The target is the 8-oxo-dGTP pyrophosphatase MutT (NUDIX family) from Acidimicrobiales.

Target sequence: MTEPNWREATRGLVIDEDDRLLMVKYVFPSGDVRWGTPGGGLDPGEDHIVGLHRELHEELGLTGATIGPHVWDRRHLFPMLTGHDGQRERYFLVRVGHFDPVPAIGWEQMRAEFLHDVRWWTVDELDASPESCIPNRLTTHLRTLLTDGPPPSPIDISD

Starting minibinder: RRRGKKMSPEKRARLEKFNAEYGKLFPDGNLAKEIYSNPDATDEEIAAFEERSRKFLEERGKIPPKQ

The predicted pose of the binder on its target:
Amino acid sequence: MTEPNWREATRGLVIDEDDRLLMVKYVFPSGDVRWGTPGGGLDPGEDHIVGLHRELHEELGLTGATIGPHVWDRRHLFPMLTGHDGQRERYFLVRVGHFDPVPAIGWEQMRAEFLHDVRWWTVDELDASPESCIPNRLTTHLRTLLTDGPPPSPIDISD
Amino acid sequence: RRRGKKMSPEKRARLEKFNAEYGKLFPDGNLAKEIYSNPDATDEEIAAFEERSRKFLEERGKIPPKQ
Repeated sequence: MTEPNWREATRGLVIDEDDRLLMVKYVFPSGDVRWGTPGGGLDPGEDHIVGLHRELHEELGLTGATIGPHVWDRRHLFPMLTGHDGQRERYFLVRVGHFDPVPAIGWEQMRAEFLHDVRWWTVDELDASPESCIPNRLTTHLRTLLTDGPPPSPIDISD
Repeated sequence: RRRGKKMSPEKRARLEKFNAEYGKLFPDGNLAKEIYSNPDATDEEIAAFEERSRKFLEERGKIPPKQ
């Protein structure tokens, strides 16, 4: 095996003026629950920034945001039903004014994709929460980003 | 686009059974999300996915090798 066949994904660190992070809640029929950042896999031929605008609109109703720097990379190998060997994600910093998210695709479609909630979190709330969050060590990486600002090149946050 | 497509009940049940057996062995619960990611998957594609998933776990020492 020389090179994994990666499924490409795009993610937004959507952060308001008080450093709250916007997260999406997945609830799977298996009973698994976890919080992740808004985003998803790219459509064929879609670049990461175009895909991120689409995902932010679909999942949050967010339009017109300035996509900031590419700050994190995350790769993980796992078998995918699409035939890919794993997923490769780019995370972009997205500074916005606080807003009440309303998915443009509607909650029926959100739940069809197992997305059950969208919520603003402070870093302290994330740190204190027993709920599973993706990526691993999210609050560690987030505190570094908020303290140091965007790095000169993306940080590999893979485990 | 896969938005709005639904997997057949038989294929969904097959994959859900597979996840019930193996899902807790995957980090981050990746299998629980992944079994819903390709509603158009053929029986051959599902079988290949199940075999790749078992091999992934075997290579990481999570299940024993096939005899």

All structures and binding changes described here are computed predictions, not measurements.

## Trial 1: Glu34Phe and Arg52Ser

The binder's Glu34 and Arg52 lie against the target's Met80 and Pro79 respectively, and hydrogen-bond to the backbone of its Leu81 and Met80. Should Glu34Phe with Arg52Ser be considered a gain-of-binding variant?

No, it is predicted to lose binding. Phe34 meets the target's Phe78 and Met80, but Ser52 hardly reaches the target. Both hydrogen bonds disappear, and the new ring probably cannot make up for them.

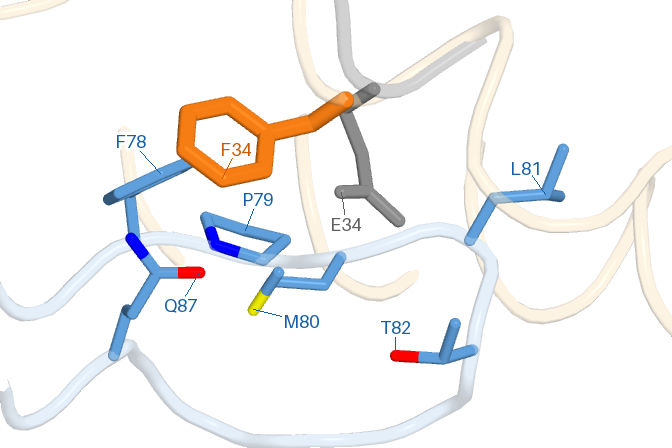
Glu34Phe near the target's Phe78, Met80 and Leu81, with the old side chain gray, the new one orange and target residues blue. Throughout, dashed lines are the polar contacts of just the one model drawn; the text counts only contacts that most of the models share.

## Trial 2: Ala32His and Phe49Met

The binder's Ala32, in helix 2, touches the target's Phe28 and Asp32, while Phe49, in helix 3, covers the target's Pro79, Met80 and Leu81. How does Ala32His with Phe49Met compare in affinity with the best design so far?

It falls short in the prediction. His32 contacts the target's Phe28 and Phe114, while Met49 keeps only Leu81. Reduced coverage of this nonpolar loop may be the cost, though either mutation could be responsible.

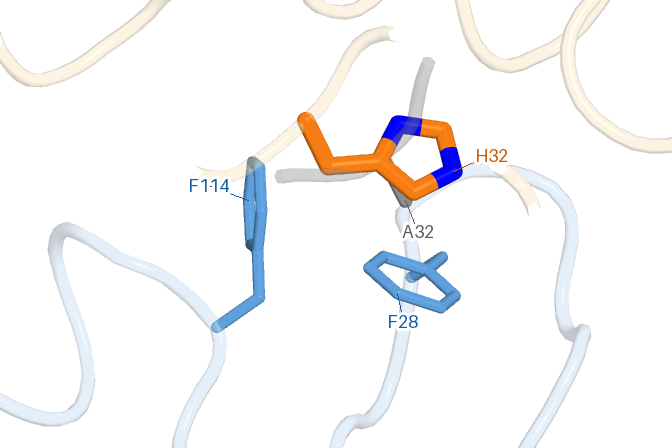
Ala32His beside the target's Phe28 and Phe114, with the old binder laid onto the new pose.

## Trial 3: Gly29Asn and Tyr36Arg

The binder's Gly29, in a loop, makes a backbone hydrogen bond to the target's Arg34. Tyr36, in helix 2, rests on the target's Pro29 and Phe114. Would you expect Gly29Asn with Tyr36Arg to destabilise the complex?

No, the complex is predicted to be stabilised, and both mutations are carried forward. The binder shifts: Asn29 lies against the target's Phe28 and hydrogen-bonds to its Asp32, while Arg36 forms a salt bridge with the target's Glu55 and touches Glu113. These acidic partners plausibly outweigh the nearby target Arg54, but the credit cannot be divided between the mutations.

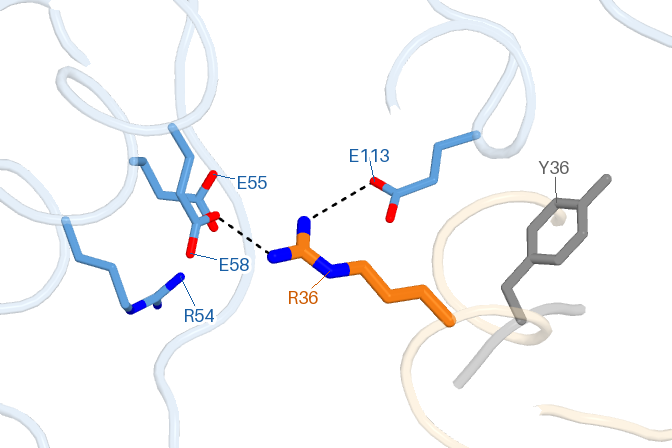
Tyr36Arg among the target's Arg54, Glu55, Glu58 and Glu113, with the old binder laid onto the new pose.

## Trial 4: Asn29Asp

The binder's Asn29 contacts the target's Phe28 and Asp32. Does Asn29Asp make it a weaker binder?

Yes, predicted binding is weaker. Asp29 keeps the target's Phe28 and hydrogen-bonds to its Ser30, but now puts a negative charge beside its Asp32. Replacing an amide that can donate a hydrogen bond with a repelling carboxylate probably explains the loss.

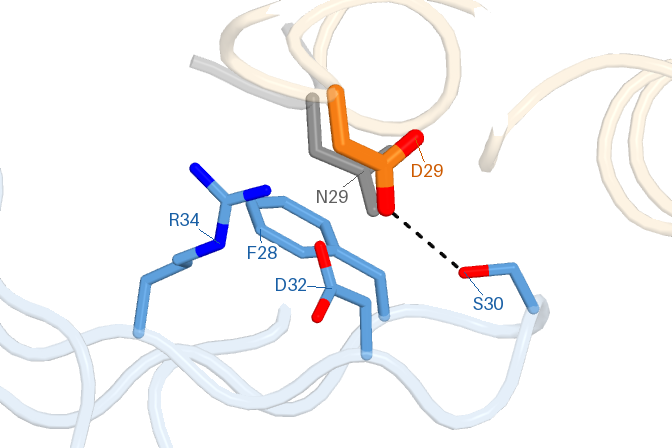
Asn29Asp near the target's Phe28, Ser30, Asp32 and Arg34.

## Trial 5: Asn30Gln and Arg36Glu

The binder's Asn30 touches the target's Phe78, and Arg36 pairs with the target's Glu55. Is Asn30Gln with Arg36Glu a gain-of-binding variant?

No, it loses modelled binding. Gln30 still touches the target's Phe78, but the pose shifts and Glu36 settles on the target's Phe114 without a salt bridge. Reversing the charge near an acidic patch is the likelier cause, although it is not tested alone.

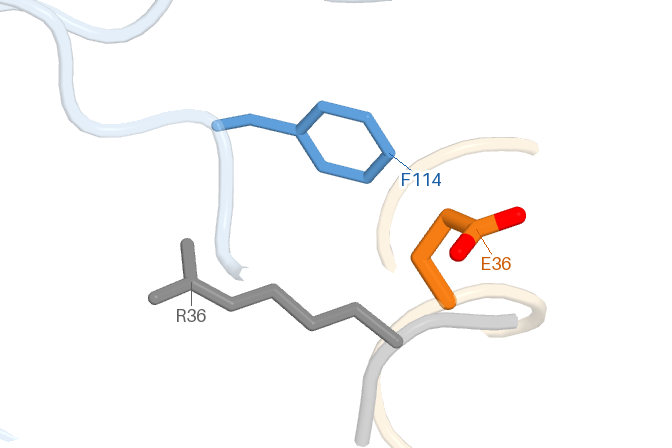
Arg36Glu beside the target's Phe114, with the old binder laid onto the new pose.

## Trial 6: Lys6Ile and Phe56Leu

The binder's Lys6 has no lasting target contact, whereas Phe56, in helix 3, spans the target's Leu77, Phe78 and Pro79. How does the affinity of Lys6Ile with Phe56Leu compare with the best design so far?

It is predicted to fall far short, and the binder can no longer be placed reliably. There are no trustworthy new contacts to inspect, but losing the broad aromatic ring is the more obvious suspect.

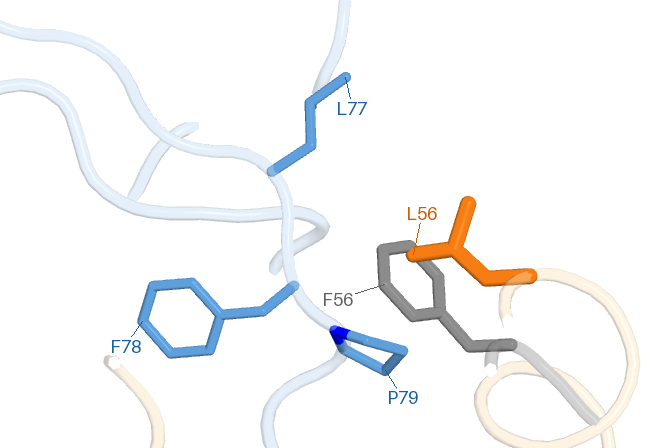
Phe56Leu with the target's Leu77, Phe78 and Pro79.

## Trial 7: Phe26Ile and Arg52Ala

The binder's Phe26, in a loop, rests on the target's Phe78 and Pro79. Arg52 touches the same proline and bonds to the target's Met80 backbone. Would you expect Phe26Ile with Arg52Ala to destabilise the complex?

Yes, it is likely destabilised. Ile26 keeps only the target's Phe78, and Ala52 keeps Pro79 but loses the hydrogen bond. Both smaller side chains give up part of the grip on one target loop, so either may contribute.

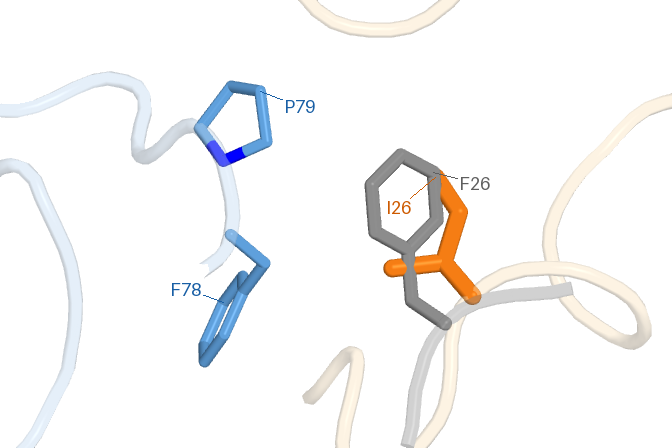
Phe26Ile beside the target's Phe78 and Pro79.

## Trial 8: Phe56Met

The binder's Phe56 covers the target's Leu77, Phe78 and Pro79. Does Phe56Met weaken binding?

Yes, in the prediction it does. Met56 holds the target's Phe78 and Pro79 but misses Leu77, and the binder's helix 1 loses contacts with the target's Pro29 and Phe114. This single mutation suggests that a flexible nonpolar chain covers the patch less well than a flat ring.

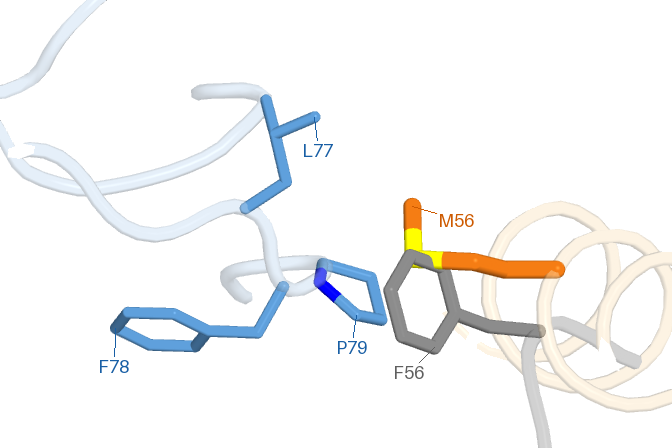
Phe56Met against the target's Leu77, Phe78 and Pro79.

## Trial 9: Ala20Ser and Ser37Arg

The binder's Ala20, in helix 1, touches the target's Pro29, and Ser37, in helix 2, hydrogen-bonds to the target's Arg7. Should Ala20Ser with Ser37Arg count as a gain of binding?

No, a loss is predicted. Ser20 only grazes the target's Ser30, and Arg37 presses against the target's Arg7. Exchanging a hydrogen bond for neighbouring positive charges probably hurts, as may the lost proline contact.

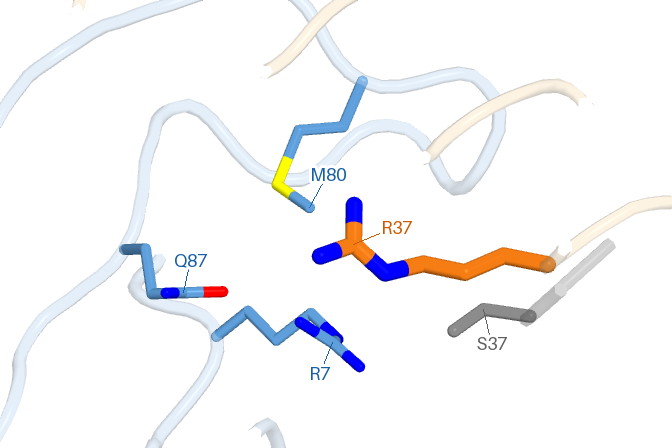
Ser37Arg near the target's Arg7, Met80 and Gln87.

## Trial 10: Phe26Tyr and Phe56Ser

The binder's Phe26 and Phe56 both lie on the target's Phe78 and Pro79. Where does Phe26Tyr with Phe56Ser stand in affinity against the best design so far?

Its predicted affinity is far lower, and no dependable binding position emerges. A small polar serine would leave much of the nonpolar patch uncovered, which fits the earlier changes at binder position 56. The effect of tyrosine's added hydroxyl remains unknown.

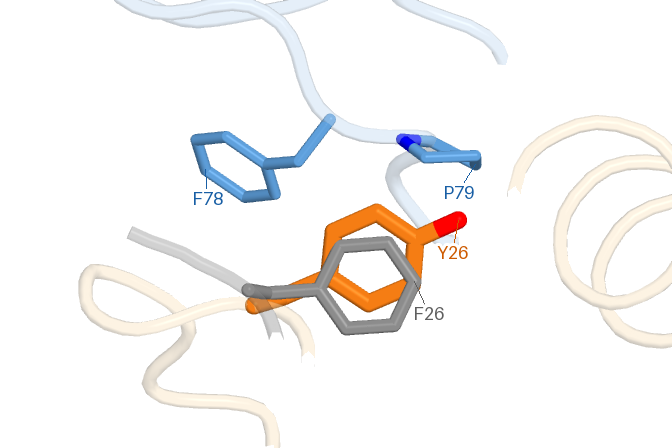
Phe26Tyr with the target's Phe78 and Pro79.

## Trial 11: Asn29Leu

The binder's Asn29 lies on the target's Phe28 and hydrogen-bonds to its Asp32. Would you expect Asn29Leu to destabilise the complex?

Yes, a large destabilisation is predicted. Leu29 gives up both partners and contacts the target's Phe78 instead, while the binder's helix 1 loses contacts with the target's Pro29. Together with the aspartate result, this suggests the position needs an uncharged hydrogen-bond donor.

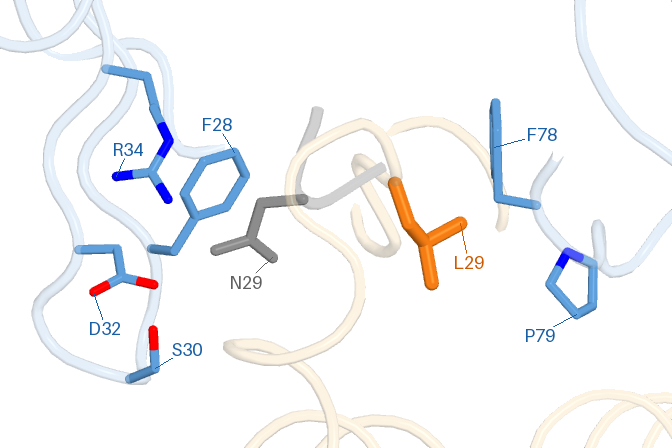
Asn29Leu among the target's Phe28, Asp32 and Phe78.

## Trial 12: Glu34Ser

The binder's Glu34, in helix 2, touches the target's Met80 and Leu81 and bonds to the Leu81 backbone. Does Glu34Ser make it a weaker binder?

No, predicted binding is about unchanged, and the best design so far keeps Glu34. Ser34 loses the target's Met80 but retains both the packing and the hydrogen bond at Leu81. That bond seems to matter more than length or charge.

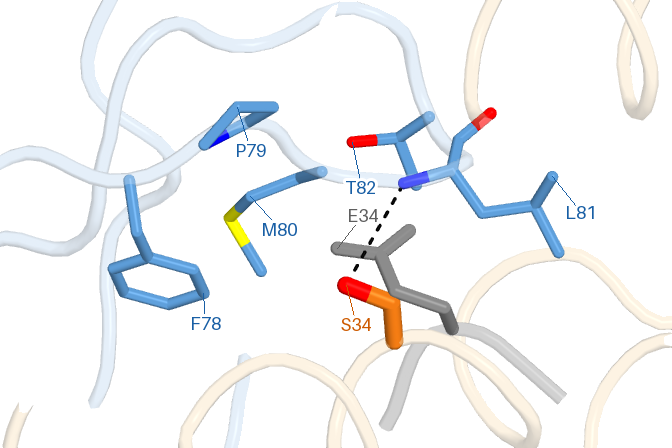
Glu34Ser beside the target's Met80 and Leu81.

## Trial 13: Asn19Asp

The binder's Asn19, in helix 1, rests on the target's Pro29. Should Asn19Asp be considered a gain-of-binding variant?

Yes, it gains predicted binding and is carried forward. Asp19 only brushes the target's Phe28 and Ser30, so its own contacts do not explain the gain. The benefit may be indirect, since the binder's Leu31 now settles against the target's nonpolar Phe28, Pro29 and Phe114.

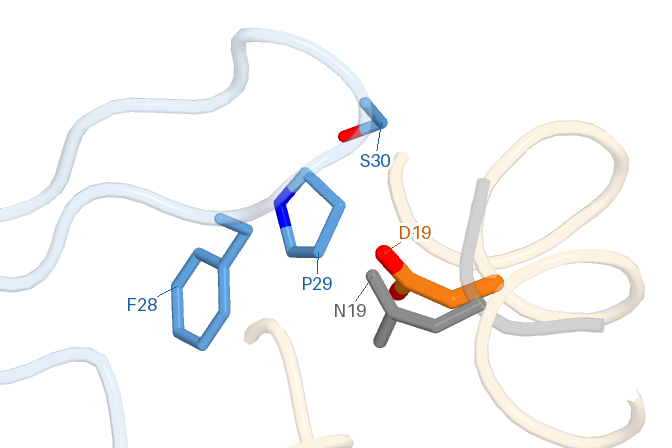
Asn19Asp near the target's Phe28, Pro29 and Ser30.

## Trial 14: Asn30Ser and Lys33Arg

In the binder's helix 2, Asn30 touches the target's Phe78, and Lys33 lies on the target's Gln87, close to its Arg11. How does Asn30Ser with Lys33Arg compare in affinity with the best design so far?

It falls short by prediction. Ser30 scarcely reaches the target's Phe78, while Arg33 contacts the target's Phe78, Met80 and positively charged Arg7. Lost packing, charge repulsion or both could account for this.

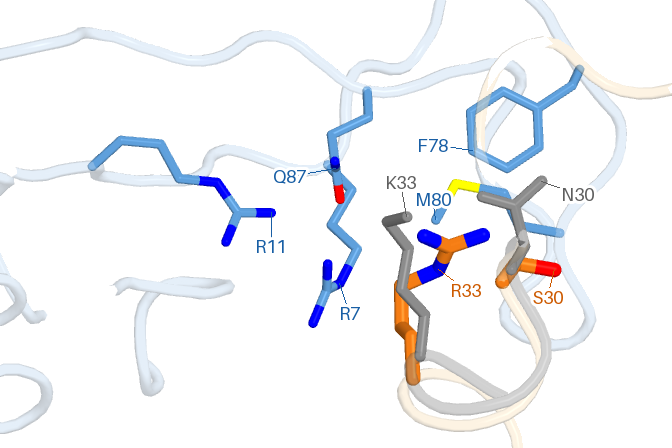
Lys33Arg and Asn30Ser near the target's Arg7, Arg11, Phe78, Met80 and Gln87.

## Trial 15: Ala32Met and Phe56Ser

The binder's Ala32 skims the target's Tyr26, Phe28, Glu113 and Phe114, while Phe56 covers the target's Leu77 through Pro79. Would Ala32Met with Phe56Ser destabilise the complex?

Yes, the modelled complex is much less stable. Met32 contacts the target's Phe114, Ser56 keeps only the target's Pro79, and the binder's Leu31 leaves the target's Phe28. Removing the Phe56 ring again looks costly, though the bulkier Met32 may share the blame.

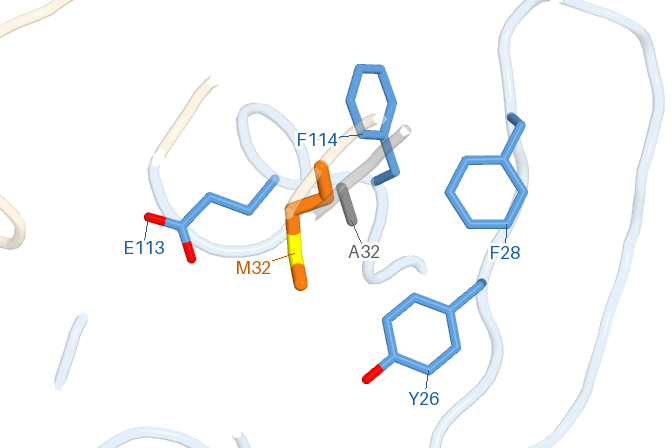
Ala32Met among the target's Tyr26, Phe28, Glu113 and Phe114.

## Trial 16: Glu34Asp and Glu45Ala

The binder's Glu34 contacts the target's Met80 and Leu81, while Glu45, in helix 3, only grazes that leucine. Does Glu34Asp with Glu45Ala weaken binding?

Yes, weaker binding is predicted. Asp34 loses the target's Met80 but keeps the Leu81 backbone bond, much as serine does, and Ala45 remains peripheral. These local changes explain little, although the binder's Asn29 also loses its bond to the target's Asp32.

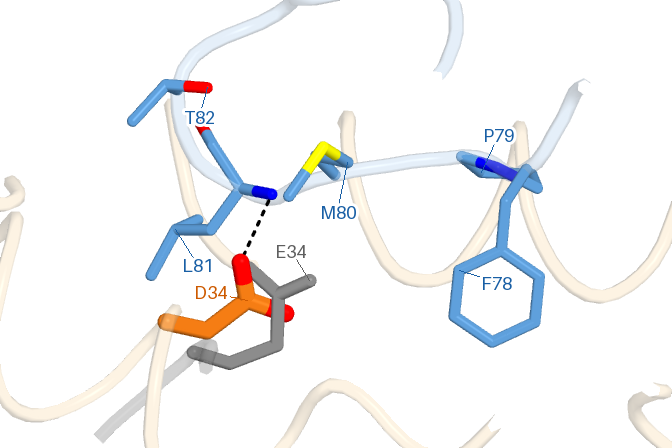
Glu34Asp beside the target's Met80 and Leu81.

## Trial 17: Glu34Asp and Phe49Leu

The binder's Glu34 bonds to the target's Leu81 backbone, and Phe49 covers the target's Pro79, Met80 and Leu81. Is Glu34Asp with Phe49Leu a gain-of-binding variant?

Yes, a gain is predicted, and both mutations are kept. Asp34 preserves the hydrogen bond and Leu49 keeps the ring's partners. The binder's Arg52 adds a bond to the target's His84 backbone and a salt bridge with its Asp85. The smaller leucine may let this loop fit more closely, but neither mutation is tested alone.

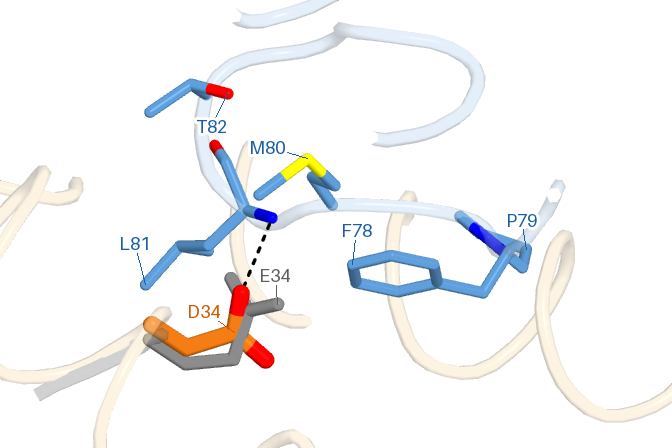
Glu34Asp alongside the target's loop from Phe78 to Thr82.

## Trial 18: Asp34Ile

The binder's Asp34 touches the target's Leu81 and hydrogen-bonds to its backbone. How does Asp34Ile compare in affinity with the best design so far?

It falls far short in the prediction. Ile34 still touches the target's Leu81, but its backbone bond disappears, as does one from the binder's Asn38. The target's backbone here appears to need a polar partner, which glutamate, serine and aspartate provide and isoleucine and phenylalanine cannot.

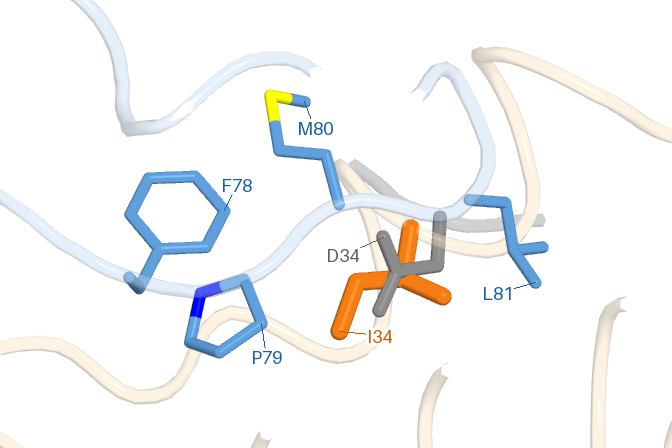
Asp34Ile near the target's Phe78, Pro79, Met80 and Leu81.

## What the predictions favor

The overall best design comes from trial 17 and carries Asn19Asp, Gly29Asn, Glu34Asp, Tyr36Arg and Phe49Leu. It has a confidently modelled interface and is predicted to bind far better than the starting design.

Final sequence: RRRGKKMSPEKRARLEKFDAEYGKLFPDNNLAKDIRSNPDATDEEIAALEERSRKFLEERGKIPPKQ

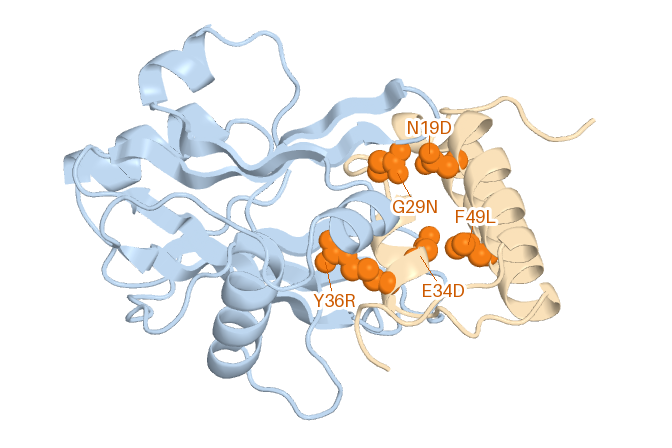
The final complex, with the target pale blue, the binder pale orange and side chains that differ from the start as orange spheres.

The predictions favor nonpolar coverage of the target's Leu77 through Leu81, supplied by the binder's Phe56, Phe26 and Leu49. That loop also wants polar partners for its backbone, from a hydrogen-bonding side chain at binder position 34 and from Arg52, which also reaches the target's Asp85.

Elsewhere, the favored design sets its Leu31 against the target's Phe28, Pro29 and Phe114, and its neutral Asn29 beside the target's Asp32. Asp19 seems to help indirectly. The binder's Arg3 and Arg36 meet the target's acidic patch of Glu55, Glu58, Glu59 and Glu113, with Arg36 now paired to Glu59.

The clearest things to avoid are losing the ring at binder position 56, an acidic or nonpolar residue at 29, and a nonpolar residue at 34. More tentatively, paired mutations argue against shortening the binder's Arg52, reversing the charge at its position 36, or placing arginine next to the target's Arg7.